Substitutions in a minibinder against a META domain-containing protein

The target is a META domain-containing protein from Rhodobacterales.

Target sequence: MRLFPLVLIAALAGCVGGKGMSGYDANTVFRLIGLDSAPFTARATIQFAEDGRVTGQAPCNSYFAAQTAPYPAFNVENIGATRMACPDLAAETQFFTALQSMSRSEVLGDTLILRNDAGREMVFKAGD

Starting minibinder: EEEPSYEEFGENVGEFNDFMEENPEAQAIFERIEYGDYSDRERQRAINRAFDEAFRIFLRERRQ

Folding the sequences together gives this model.
Amino acid sequence: MRLFPLVLIAALAGCVGGKGMSGYDANTVFRLIGLDSAPFTARATIQFAEDGRVTGQAPCNSYFAAQTAPYPAFNVENIGATRMACPDLAAETQFFTALQSMSRSEVLGDTLILRNDAGREMVFKAGD
Amino acid sequence: EEEPSYEEFGENVGEFNDFMEENPEAQAIFERIEYGDYSDRERQRAINRAFDEAFRIFLRERRQ
């Protein structure tokens, strides 16, 4: 009698691999609240998909980009956006310029902080 | 299979960006989002659906 014992090995921490490829929770939307220690009052959000897609709302436009460095590194390339003109285009330029310059990422609870070697910083809060 | 290929976006994002710049119908998918009074979460879901739709069109056209 050769019965195959069911080997239940918890060695695979379950579904851990499905959520951590980009290093972010794919369901979390982060809203920018601070840029270089100043409040950022225009609307700007970021969400990281598991496939390296980054999407969000910039002050005037919807945008997308590629995440090319996994958490806790950070690199966003090929920002594409819709072509809406609105009064907040200067803030949008600040947002995209800052985002493209960031090289490090830290998630602390509901807070996302991006930083670079030039001392720039972007602080986001998770919204629900 | 209908969701954008999870690995294909990263490899194709530059071409997808060009497609979006050149394609008025793809841009039109997003116009409703720009005018909605949505919460951040609702807006983000609409944005993601719009990108998924546009990316599927891009992939079909690239295969032609």
């Amino acid at each position: 009698m050769r019965l195959f014992p069911l080997v239940l090995i918890a060695a695979l921490a379950g579904c851990v691999g499905g959520k951590g490829m980009s290093g972010y929770d794919a369901n979390t939307v982060f809203r920018l609240i601070g840029l270089d220690s100043a409040p950022f009052t225009a609307r700007a959000t970021i969400q990281f998909a598991e496939d390296g897609r980054v999407t969000g709302q910039a002050p005037c436009n919807s945008y997308f980009a590629a995440q090319t460095a996994p958490y806790p590194a950070f690199n966003v390339e090929n920002i594409g956006a819709t072509r809406m003109a609105c009064p907040d285009l200067a803030a949008e330029t600040q947002f995209f310029t800052a985002l493209q310059s960031m090289s490090r990422s830290e998630v602390l609870g509901d807070t996302l902080i991006l930083r670079n070697d030039a001392g720039r910083e972007m602080v986001f809060k998770a919204g629900d | 299979e209908e969701e954008p290929s999870y690995e294909e976006f990263g490899e194709n994002v530059g071409e997808f960006n060009d497609f979006m710049e050149e394609n008025p119908e793809a841009q039109a998918i997003f116009e409703r989002i720009e005018y909605g009074d949505y919460s951040d979460r609702e807006r983000q879901r609409a944005i993601n659906r719009a990108f998924d739709e546009a990316f599927r069109i891009f992939l079909r056209e690239r295969r032609q």

All structures and effects on binding here are computed estimates, untested by experiment.

1. N17->K, M20->I and E21->Y, in the binder's first helix. Predicted call: better. K17 keeps the asparagine's contact with target F64 and reaches on to I79 and G80. I20 also stays against F64 while adding T82, and Y21 rests against target R83, which the glutamate only grazed. Broader coverage of this loop may explain the gain, though no single substitution can be credited. All three carry forward.

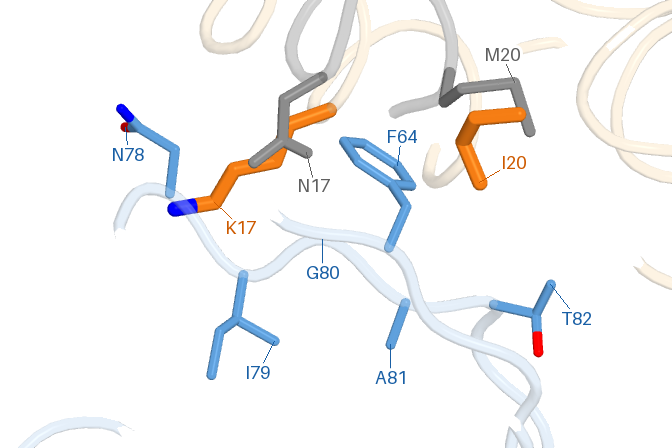
N17->K and M20->I near target F64, I79, G80 and T82, with old side chains gray, new ones orange and target residues blue. Each close-up shows one of several predicted models, with close polar atoms joined by dashes; a bond that most other predictions lack is treated as absent in the text.

2. D40->Y, in the third helix. The predicted effect on binding is detrimental. The aspartate forms salt bridges with target R31 and R43. Tyrosine lies against R31 and T45 and makes a backbone hydrogen bond to Q57, but this apparently cannot replace a negative charge between arginines. D40 stays.

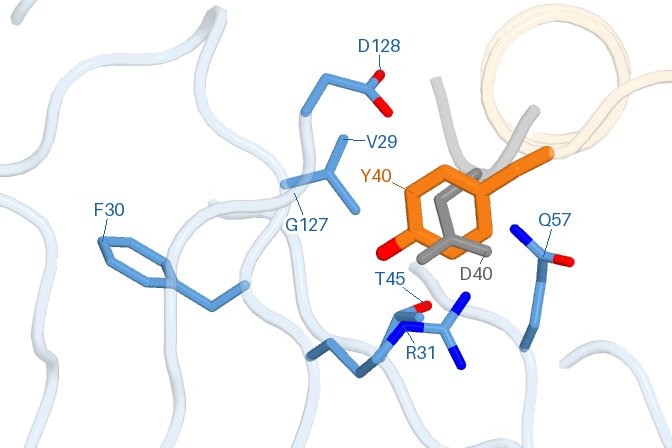
D40->Y with target R31, T45 and Q57.

3. I47->M, in the third helix. The modeled interface is plausibly much less stable. Isoleucine sits against target Q57 and S62, whereas methionine leaves Q57 and touches T55, S62 and Y63. Elsewhere, binder F9 loses target F64 and binder I20 loses T82. A compact, branched side chain may seat the helix better than a long, flexible one, and I47 stays.

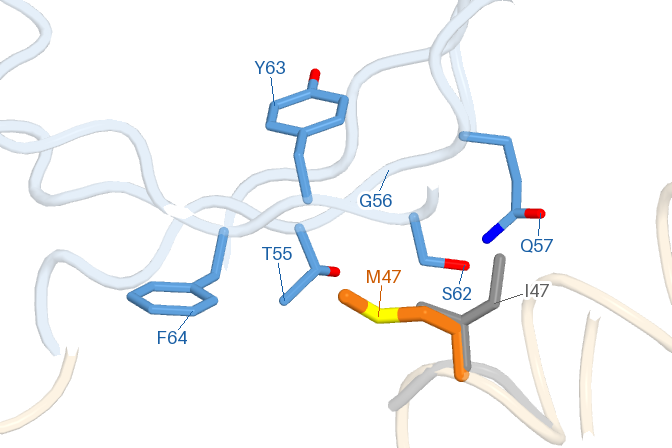
I47->M among target T55, Q57, S62 and Y63.

4. Quick pass on E22->D, in the first helix: seems binding-neutral in the model. The glutamate only brushes target R83, and the shorter aspartate has no consistent partner, so there is probably little to lose. The best design so far keeps E22.

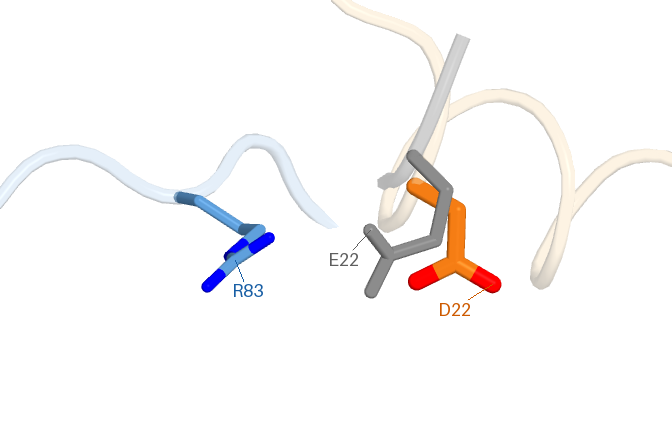
E22->D near target R83.

5. Q44->M, in the third helix. Predicted call: no real difference. Glutamine hydrogen-bonds to target T45, Q47 and T55 and touches V29. Methionine gives up those bonds but fits against V29, T55 and G56, so nonpolar contact may offset the lost polar interactions. Q44 stays.

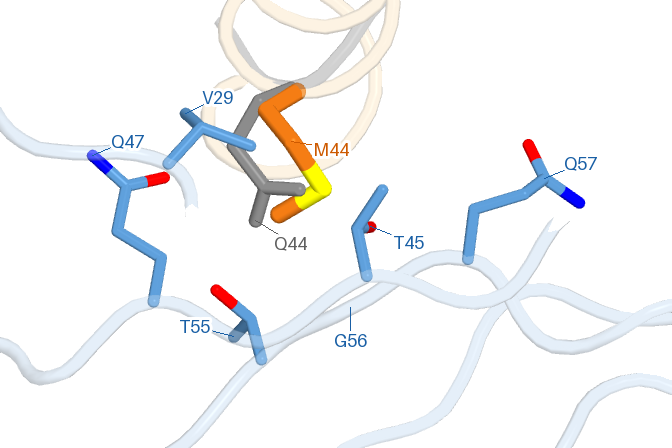
Q44->M among target V29, T45, Q47, T55 and G56.

6. R41->K, in the third helix. The expected effect on binding is neutral. Arginine hydrogen-bonds to the backbone of target N27 and G127 and leans on D128, while lysine only skims this area. These contacts near the target chain's end seem to contribute little. R41 is retained.

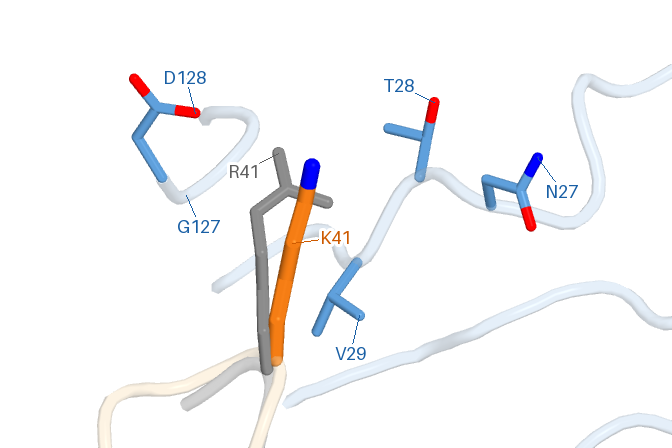
R41->K near target N27, G127 and D128.

7. F16->W, in the first helix. The modeled interface is plausibly more stable. Both rings rest on target F64, but the larger indole may cover it better or adjust how the helices sit. Binder E31 now meets target M84 and binder F51 meets T55, while binder F9 and V13 lose some contact. W16 joins the best design so far.

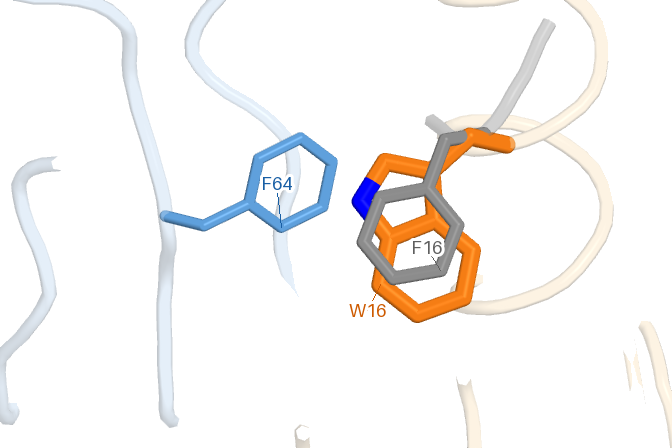
F16->W beside target F64.

8. Quick pass on S5->E, R41->Y and E53->R: together they seem binding-neutral in the model. Binder positions 5 and 53 have no lasting target contact before or after. Y41 gives up the arginine's hold on target D128 and only grazes N27 and V29, again suggesting that position 41 is tolerant. None is kept.

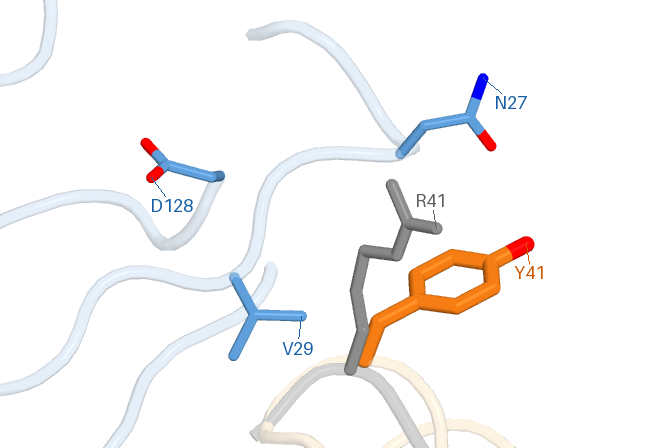
R41->Y near target N27, V29 and D128.

9. E34->K, in the loop after the second helix. Predicted call: much worse. The glutamate has no stable target contact, whereas lysine hydrogen-bonds to the backbone of target P59 and touches C60 and M84. Those added contacts do not explain the drop. One possibility is that confining a positive charge here costs more than the contacts return. E34 stays.

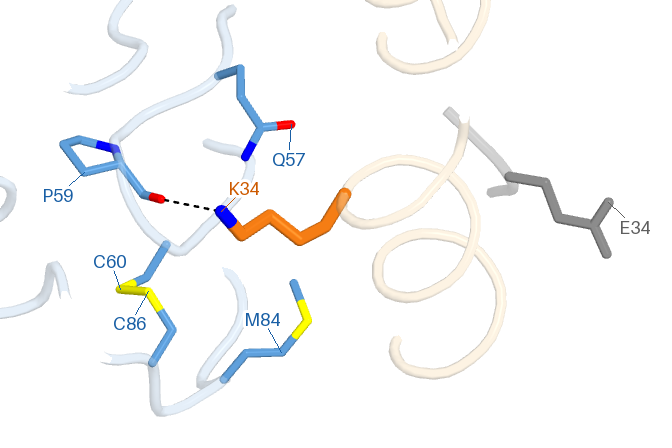
E34->K near target P59, C60 and M84, with the old binder laid onto the new pose.

10. W16->Y, Y21->E and E31->T, across the first and second helices. The predicted effect on binding is strongly detrimental. Y16 still meets target F64, and E21 touches R83 and hydrogen-bonds to it through the binder's backbone. T31 loses the glutamate's contact with target M84, and the whole binder shifts. Smaller side chains may support this side of the interface less well, but their effects cannot be separated. All three are dropped.

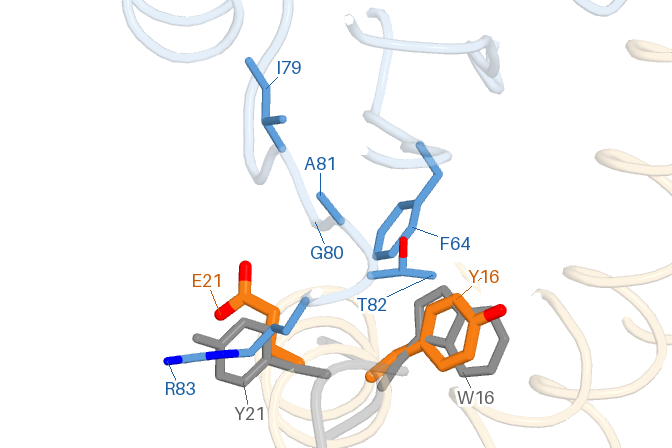
Y21->E and W16->Y with target F64 and R83.

11. R43->W, in the third helix. The modeled interface is plausibly less stable. The binder's arginine lies against the target's own R43, putting like charges close together. Tryptophan removes that repulsion, keeps the contact, and both touches and hydrogen-bonds to target Q57. On contacts alone it looks attractive, so they leave the loss unexplained. Binder R43 stays.

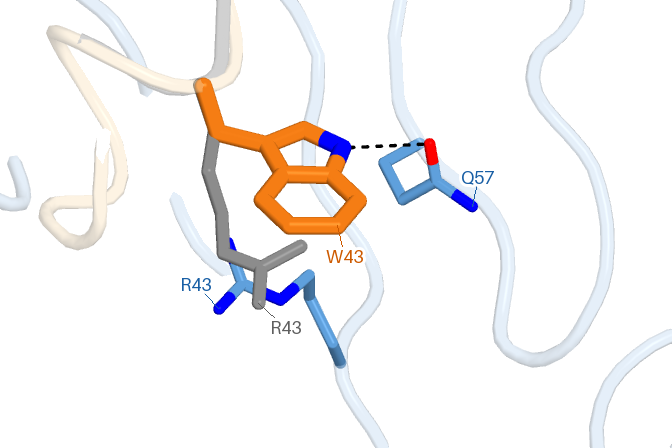
Binder R43->W with target R43 and Q57.

12. Quick pass on R43->K, at the same binder position: seems to hurt predicted binding. Lysine keeps a positive charge near target R43 but no longer packs against it. Arginines can stack their flat guanidinium groups despite sharing a charge, and a fit specific to arginine could explain why neither lysine nor tryptophan matches it. The arginine stays.

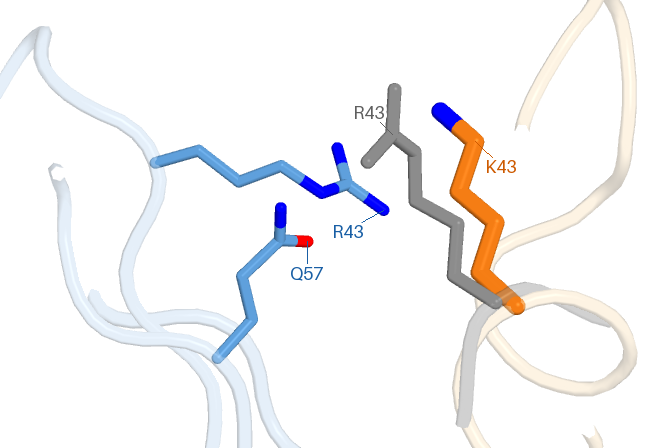
Binder R43->K with target R43 and Q57.

13. E1->D, at the binder's N-terminus. Predicted call: no real difference. Neither residue holds a contact with the target and the charge is unchanged, which fits a minimal effect. E1 remains.

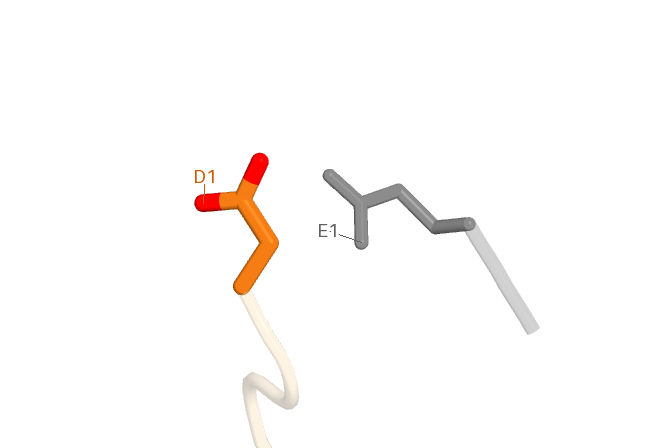
E1->D with the old binder laid onto the new pose and no target residue close enough to draw.

14. F30->H, in the second helix. The predicted effect on binding is severely detrimental. Phenylalanine sits against target S62 and T82, linking a strand to a loop. With histidine, the binder has no reliable modeled placement, so new contacts cannot be read. The smaller, more polar ring may fill this space poorly or unsettle the binder's own core. F30 stays.

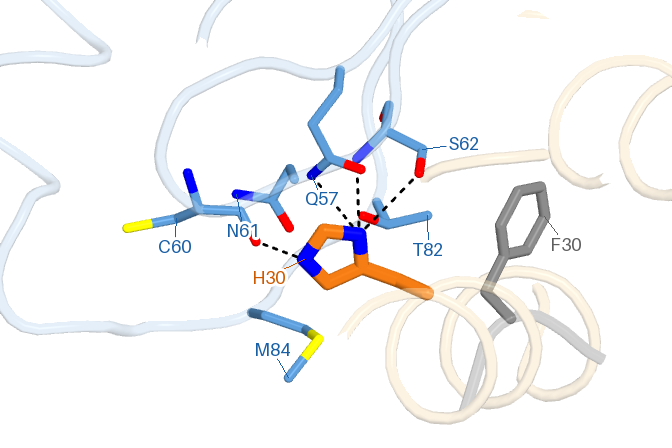
F30->H near target S62, T82 and M84.

15. S5->M, at the start of the first helix. The modeled interface is plausibly more stable. Neither side chain engages the target, but the binder shifts and its S39 gains a hydrogen bond to the backbone of target D128. The effect is presumably indirect, as the contacts at position 5 offer no explanation. M5 carries forward.

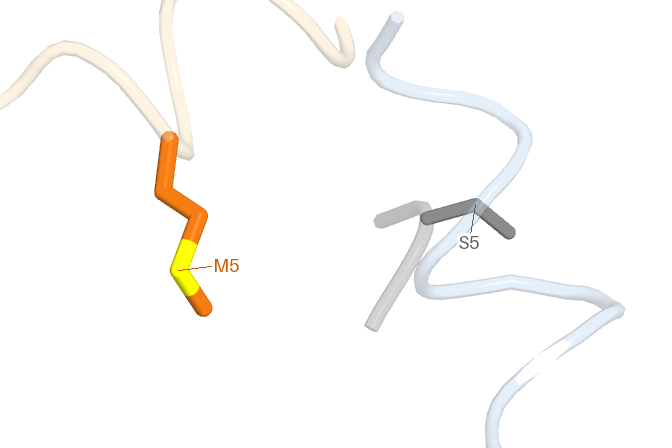
S5->M with the old binder laid onto the new pose and no target residue close enough to draw.

16. Quick pass on W16->F, Q27->N and E34->K: together they seem to hurt predicted binding. F16 still meets target F64. In the second helix, N27 preserves the glutamine's hydrogen bond to the backbone of target R83 and adds contact with T82 and R83. K34 again reaches target P59, C60 and M84, while binder I20 loses A81 and binder S39 and R41 lose contacts with D128. Earlier single substitutions ranked both F16 and K34 below their alternatives, so N27 cannot be judged on its own. None is kept.

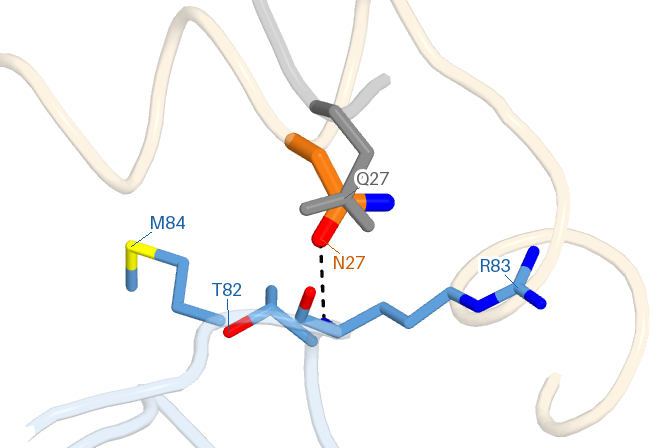
Q27->N beside target T82, R83 and M84.

The best design overall is candidate 15, which carries S5->M, F16->W, N17->K, M20->I and E21->Y. It is predicted to bind far better than the starting design, with a confidently modeled interface.

Final sequence: EEEPMYEEFGENVGEWKDFIYENPEAQAIFERIEYGDYSDRERQRAINRAFDEAFRIFLRERRQ

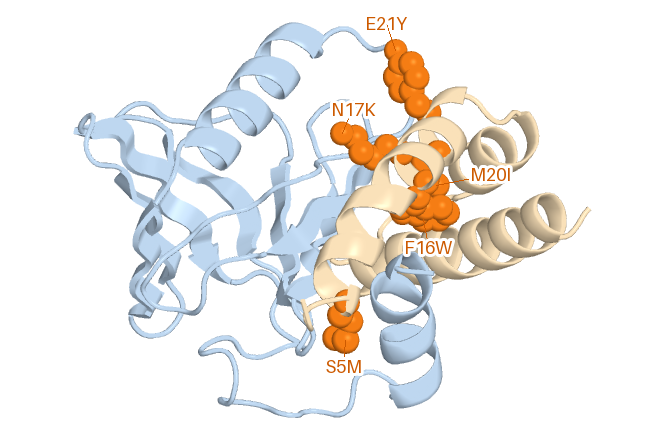
The final complex, with the target pale blue, the binder pale orange and side chains that differ from the start as orange spheres.

The predictions favor a binder that covers target F64 and the loop from G80 to M84 with substantial, mostly nonpolar surfaces. Binder W16, I20 and F51 gather around F64, with tryptophan preferred to phenylalanine at 16, and F30 spans target S62 and T82. K17, I20 and Y21 are favored as a group along the loop.

On the third helix, the predictions favor a negative charge at 40 facing target R31 and R43, arginine at 43, and branched isoleucine at 47 against target Q57. Binder Q44 and N48 hydrogen-bond to target Q47 and T55, although methionine serves about as well at 44. Positions 1, 22 and 41 tolerate the replacements tried, and methionine at 5 seems to help indirectly.

The substitutions to avoid, by these predictions, are histidine at 30, lysine at 34 and methionine at 47 above all, followed by tyrosine at 40 and tryptophan or lysine at 43. Extra contacts alone are a poor guide on this target, since several of these add them and still lower predicted binding.